# Design review of a nanobody against UPF0235 protein DRP83_01880

An arginine on a helix marks this site on UPF0235 protein DRP83_01880, from a Planctomycetota bacterium. Beside it lie an aspartate, several strands and two glycine-bearing loops.

Target sequence: MKDIDKLDIRDVPGGAVVAVKVTANSSRDKVLGVLGGALKIATATAPERGRANRAIAEILARSLGVSRRDVAVSAGLTSPHKEFTVSGISAGWLREKLEQV

Starting nanobody: QVQLQESGGGLVQAGGSLRLSCAASGTTFSIDIMGWYRQAPGKEREFVATIADDGRTNYADSVKGRFTISRDNAKNTVYLQMNSLKPEDTAVYYCAVLIRLEIVKHYWGQGTQVTVSS

Predicted complex (target, then binder):
């Protein structure tokens, strides 16, 4: 994935956080790339916050090869500008995996 | 409000061992991840090890084979057994706790100093 070195990823207690920018009501679920330090993700899900957050967590879990239980929103519950935490791994691990997406 | 109490830090000679402990209190929720991070002078805080409530572990490459993380779920306590210590392991060690609720909550401890002399 291009520009992964510009992606805002950091260690937090118990995991790593990635900044995400969400586009709802898209034609499909997809990781679009990096823009403005955030991972852009499109979802076909309606823009209702709970549905989009669950869809984004699922897209991330599948892209990273981790359990869905290990991915959750950690900031921006009601905003298209969100943070998602991947539990039990380092920021370095998360960046390395995202390079392969 | 989650509170973390670290203990077990100190001064040890190279090749020695220390055992760190961190007890978490102030929550009725299950703690999903417990872990350890460290910060050496002039460096950024770095990942050391994590352990999930089901026992899954993850280690930084620099500590694999020397450090062992464990937890006691009944006591909400995480441990770090540090063997074969090197001067490069000198740092403040921070306990870390992650709880998955509607939104992820995470907490740092205050830190405990580990100093390894040659």

All structures and outcomes here are computed, and none is measured. Numbering runs sequentially along each chain and follows no antibody scheme. Every swap is made in the binder, on the best design so far, called the template.

The helix arginine is target R69, which initially forms salt bridges with binder D53 and D54. The target loops carry P13 and G14 on one side and G88 on the other, and the binder meets them with its CDR loops and framework.

Trial 1. Variant H106V, in CDR3, behaves in the prediction as a severely compromised binder. The histidine rests against target V12 and P13, but with valine the model cannot place the binder reliably. Branching next to the backbone may suit this position poorly, though there are no dependable contacts to confirm it. H106 stays.

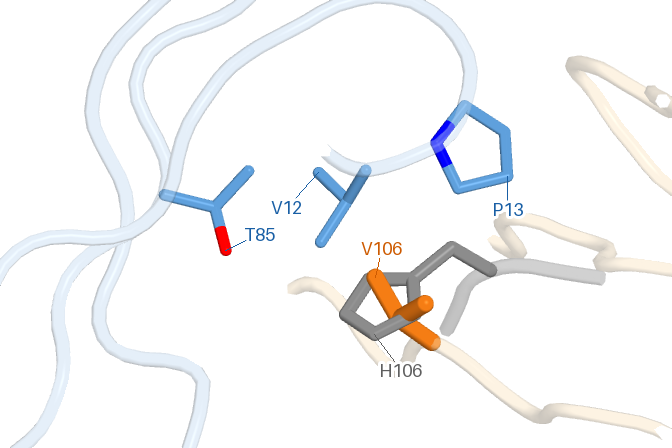
H106V beside target V12, P13 and T85, with the old side chain gray, the new one orange and the target's residues blue. Each close-up shows one of several predicted models, with close polar atoms joined by dashes; only those that persist from model to model count as bonds in the text.

Trial 2. In the L98M variant, the predicted bond with the target is weaker than in the template. Methionine reaches target G14 and S87, as this CDR3 leucine does. Elsewhere, binder I33 leaves target G88, binder Y37 loses its hydrogen bond to the G14 backbone, and binder D53 loses its salt bridge with R69. The longer, more flexible chain may unsettle the surrounding fit, and leucine is retained.

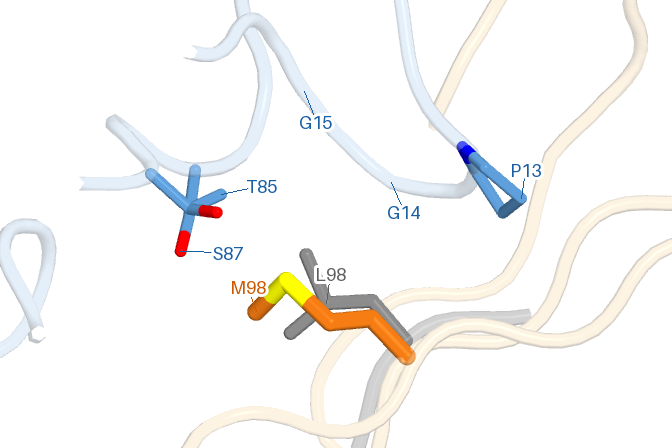
L98M with target P13, G14, G15, T85 and S87.

Trial 3. The thing to know about L98F is that it is predicted to weaken the interaction. Leucine's fit against target G14 and S87 gives way to an uncertain placement of the binder. Taken with the methionine result, this suggests that shape matters here and hydrophobicity alone is insufficient. The template is unchanged.

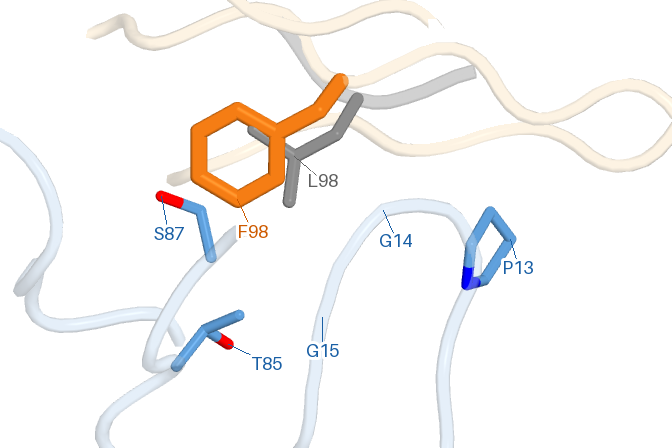
L98F near target G14, T85 and S87.

Trial 4. From what the model says, I33S likely diminishes binding. This CDR1 isoleucine covers target G14, S87 and G88, whereas the serine variant has no trustworthy binding arrangement. Glycines leave backbone open to close packing, and a small polar side chain probably covers it poorly. The swap is dropped.

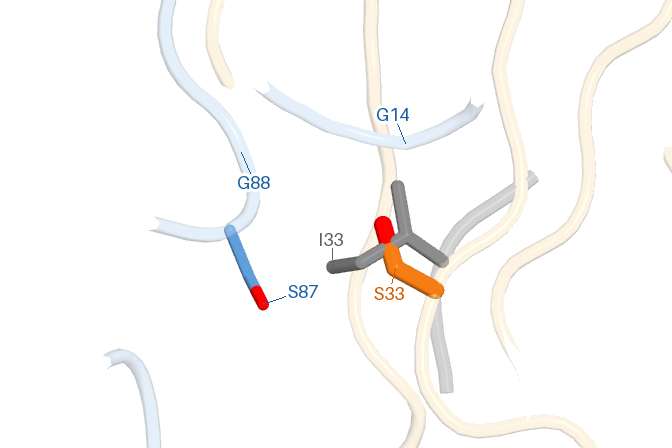
I33S facing target G14, S87 and G88.

Trial 5. Judged against the template, the A52F variant's predicted hold on the target is firmer. Alanine at this CDR2 position makes no consistent contact, while phenylalanine lies against target S87 and G88. The ring appears to fill unused space, outweighing the lost contact between binder V104 and target S74. A52F enters the template.

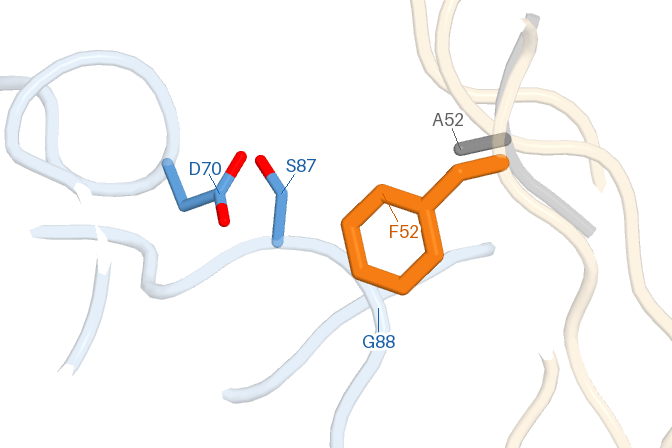
A52F with target D70, S87 and G88.

Trial 6. Variant I33V is modelled as an improved binder. Valine gives up target S87 but keeps G14 and G88, and binder F52 now also touches target D70. Removing one carbon may let the ring settle while preserving the nonpolar cover that serine lacks. V33 is carried forward.

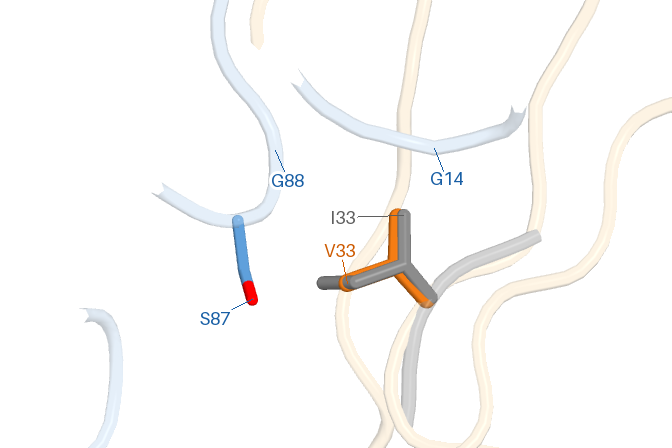
I33V against target G14, S87 and G88.

Trial 7. In the S30R variant, the computed bond with the target is about as strong as in the template. Neither side chain at this CDR1 position engages the target consistently, so the added charge presumably has no partner. S30 remains.

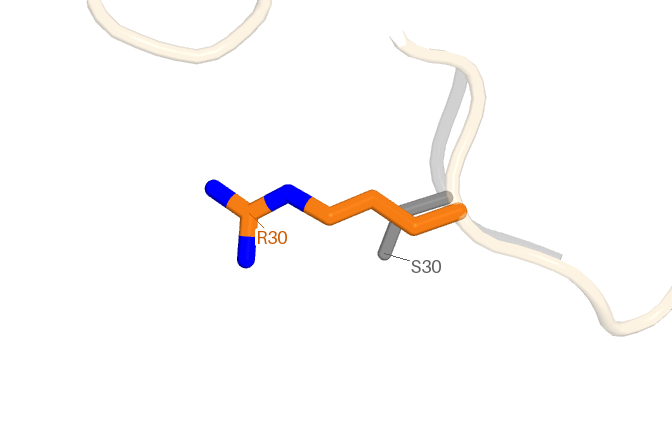
S30R, with no target residue near enough to draw.

Trial 8. Together, F52Y, R100K and H106G are predicted to strengthen the interaction. Tyrosine keeps the ring against target S87 and G88 and adds a hydrogen bond to the S87 backbone, though it leaves D70. In CDR3, K100 preserves the hydrogen bond to the target R69 backbone but loses arginine's packing there and sits near R69's positive charge. G106 only grazes target P13, and binder V104 regains a backbone hydrogen bond with target V73. No swap can be credited alone, and all three join the template.

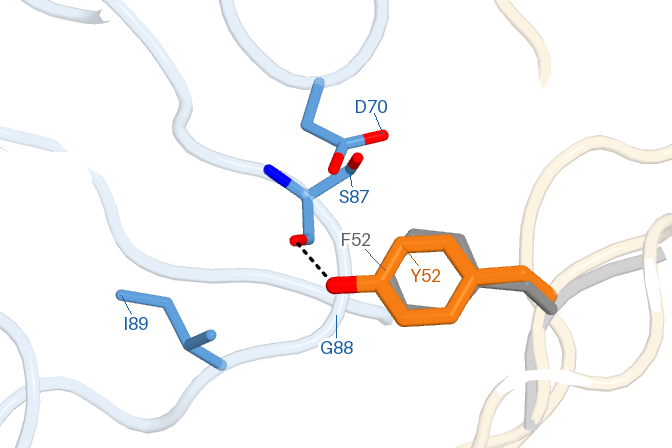
F52Y with target D70, S87, G88 and I89.

Trial 9. From what the model says, the combination of D54N, R56H and V104I likely diminishes binding. The two CDR2 swaps remove salt bridges to target R69 and D70, respectively. In CDR3, I104 still touches target A72 and T85 but lacks the backbone bond to V73, and binder Y37 loses its packing against target G14. New salt bridges, from binder D32 to R69 and binder K100 to D70, apparently fail to compensate. The cost cannot be divided among the swaps, and none is kept.

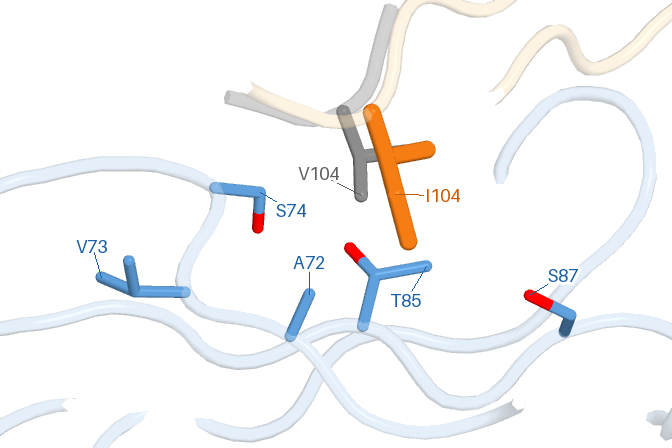
V104I among target A72, V73, S74, T85 and S87.

Trial 10. Judged against the template, the I103L variant's modelled hold is neither firmer nor looser. Both isomers at this CDR3 position meet target S74 and L77, and leucine also reaches V73 without evident benefit. The surface seems to accept either shape, and I103 stays.

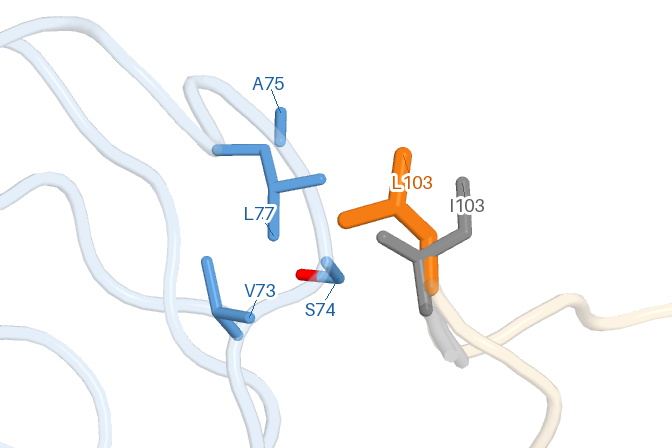
I103L alongside target V73, S74, A75 and L77.

Trial 11. Variant N58D, in CDR2, behaves as a compromised binder in the model. Asparagine hydrogen-bonds to the target G88 backbone, whereas aspartate only brushes G88 and I89. Binder Y37 also loses its packing against target G14. If the partner is the backbone carbonyl, aspartate has no side-chain donor to offer it. N58 is retained.

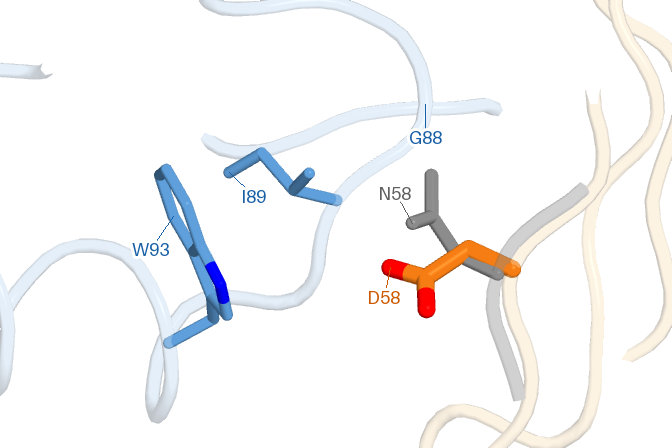
N58D near target G88, I89 and W93.

Trial 12. In the F29Y variant, the expected bond with the target is about as strong as in the template. Neither ring at this CDR1 position makes lasting contact, which probably leaves the new hydroxyl nothing to contribute. The template keeps F29.

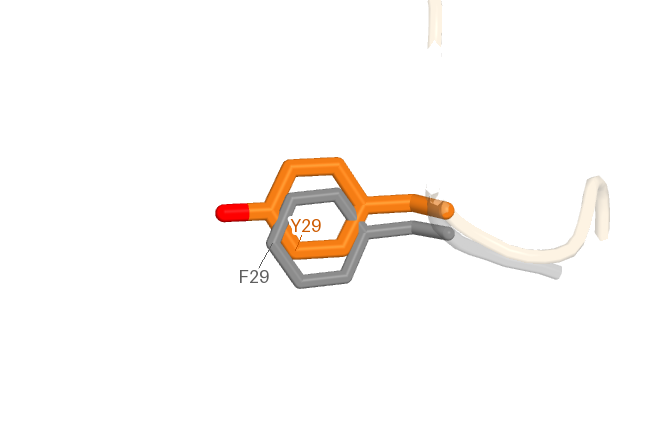
F29Y, with no target residue within drawing range.

Trial 13. The set Y52A, N58R and K100P is predicted to weaken the interaction greatly. A52 and P100 fall out of contact, and R58 merely leans on target G88 and I89, so the hydrogen bonds these positions made to the S87, R69 and G88 backbones all disappear. Binder L98 picks up target P13 and T85, but binder V33, Y37 and V104 each lose contact. The lost backbone bonds are a plausible shared cause, and the set is discarded.

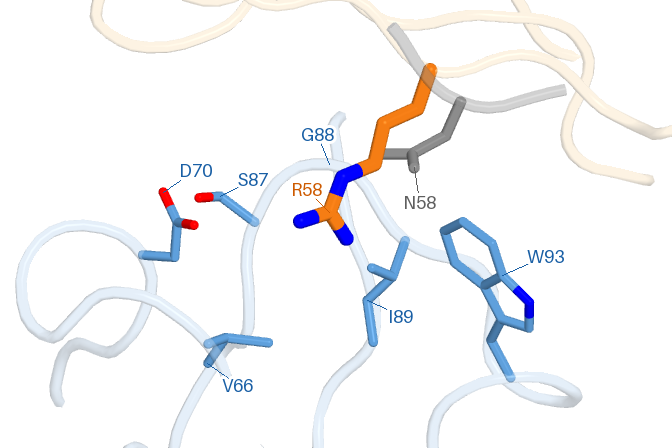
N58R with target D70, S87, G88, I89 and W93.

Trial 14. From what the model says, Y52N likely diminishes binding. Asparagine only skims target D70, S87 and G88, replacing neither the ring's packing nor its bond to the S87 backbone. Binder Y37 and L98 also lose packing against target G14 and S87, respectively. With the earlier gain from phenylalanine, this suggests that the ring matters more than polarity alone. Y52 stays.

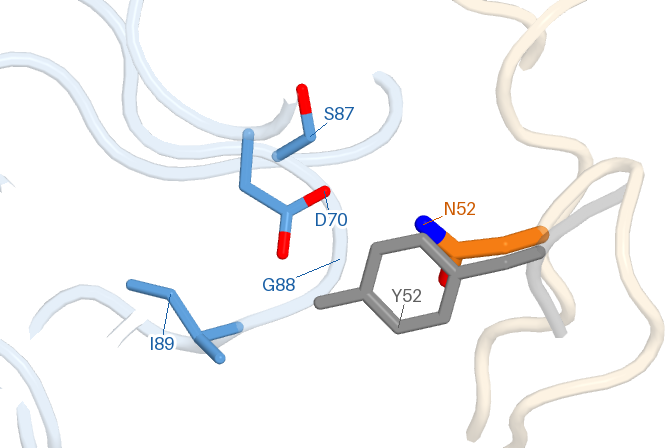
Y52N beside target D70, S87, G88 and I89.

Trial 15. Judged against the template, the N58T variant's predicted hold is far looser. Threonine still hydrogen-bonds to the target G88 backbone, and the only visible loss is binder Y37's packing against target G14. These contacts do not explain so large a drop. The template keeps asparagine.

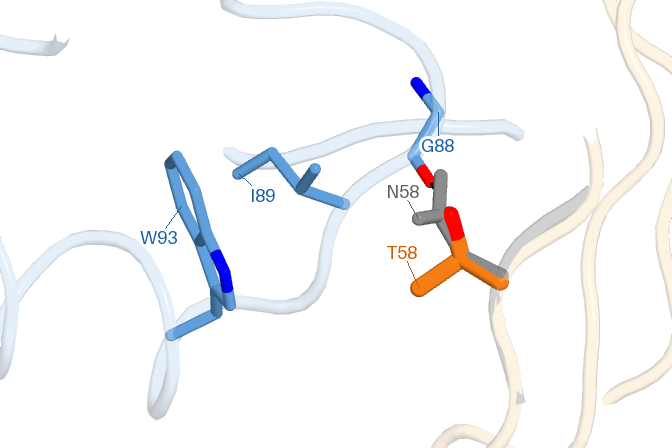
N58T near target G88, I89 and W93.

Trial 16. The variant with V33L, Y52Q and E102L is modelled as a heavily compromised binder. L33 keeps target G14 but trades G88 for S87, while Q52 leaves S87 and G88 for a hydrogen bond to target D70. In CDR3, L102 still touches target L77 but cannot form glutamate's salt bridge with target R49. Binder Y37 loses target D11 and its bond to the V12 backbone, and binder L98 leaves S87. No single cause can be isolated, and all three swaps are dropped.

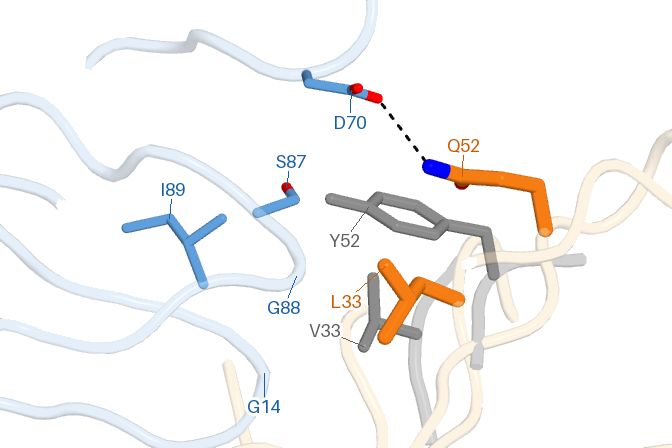
V33L and Y52Q with target G14, D70, S87, G88 and I89.

Trial 17. With R56S, L98F and G106S, the computed bond with the target is much weaker than in the template. The model finds no dependable placement, so new contacts cannot be read. Serine cannot replace R56's salt bridge to target D70, and G106S adds a side chain near target P13. L98F is unfavorable alone in an earlier template and may contribute here. None is adopted.

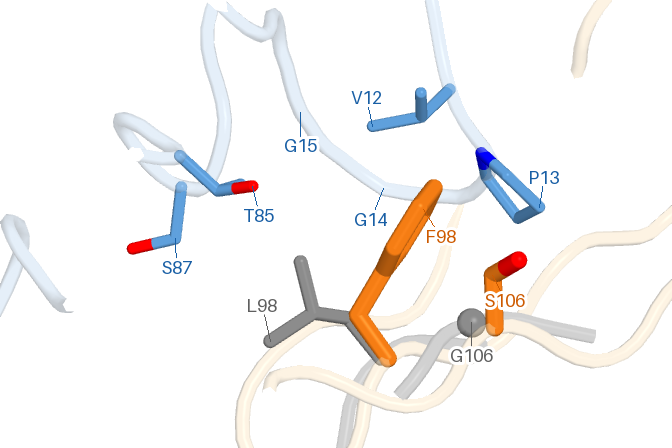
L98F and G106S, overlaid on the earlier design's pose, near target V12, P13, G14 and S87.

Trial 18. The thing to know about V33P is that it is predicted to weaken the interaction sharply. Proline touches target S87 in place of G14 and G88. Binder Y37 and T50 lose their hydrogen bonds to those glycines, and binder Y52 shifts from G88 toward target D70. Binder F47 and I103 gain contact with target G88 and V73, respectively, to little apparent effect. Proline's constrained backbone may distort the fit, and valine stays.

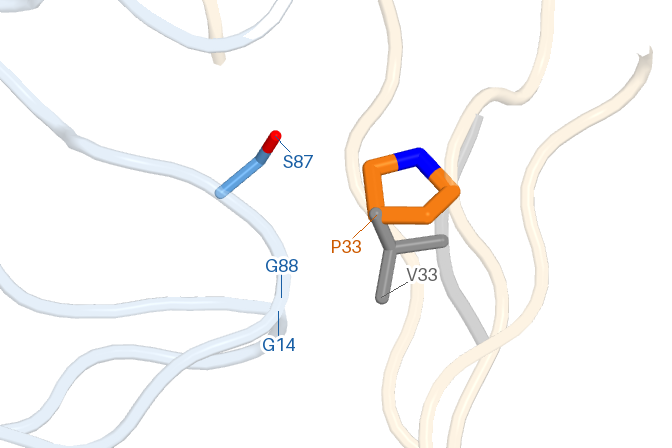
V33P facing target G14, S87 and G88.

The best design overall is the template from trial 8, which differs from the start by I33V, A52Y, R100K and H106G. Its predicted binding is far better than the starting nanobody's, and its interface is modelled with confidence.

Final sequence: QVQLQESGGGLVQAGGSLRLSCAASGTTFSIDVMGWYRQAPGKEREFVATIYDDGRTNYADSVKGRFTISRDNAKNTVYLQMNSLKPEDTAVYYCAVLIKLEIVKGYWGQGTQVTVSS

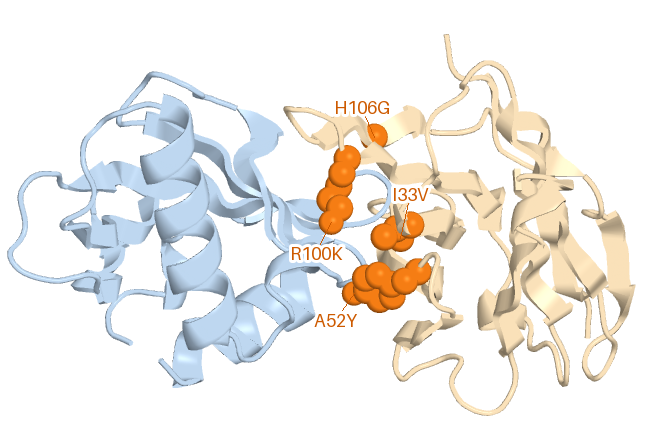
The whole final complex, with the target pale blue, the binder pale orange and side chains that differ from the start as orange spheres.

Against this target, the predictions favor close packing and hydrogen bonds along the exposed loop backbone. They prefer a compact nonpolar valine at binder position 33, leucine at 98, an aromatic ring at 52 over target S87 and G88, and asparagine at 58. Binder Y37 and T50 are never swapped, but their bonds to target V12, G14, G15 and G88 persist in the best design.

That design also keeps complementary charges, with binder D53 and D54 at target R69, R56 at D70, and E102 at R49, and it pairs the binder V104 backbone with target V73. None of these is tested alone, and K100 and G106 have support only in combination with Y52. Binder positions 29, 30 and 103 tolerate the swaps tried without gain. The predictions argue against serine or proline at 33, methionine or phenylalanine at 98, asparagine at 52, aspartate or threonine at 58, and valine at 106.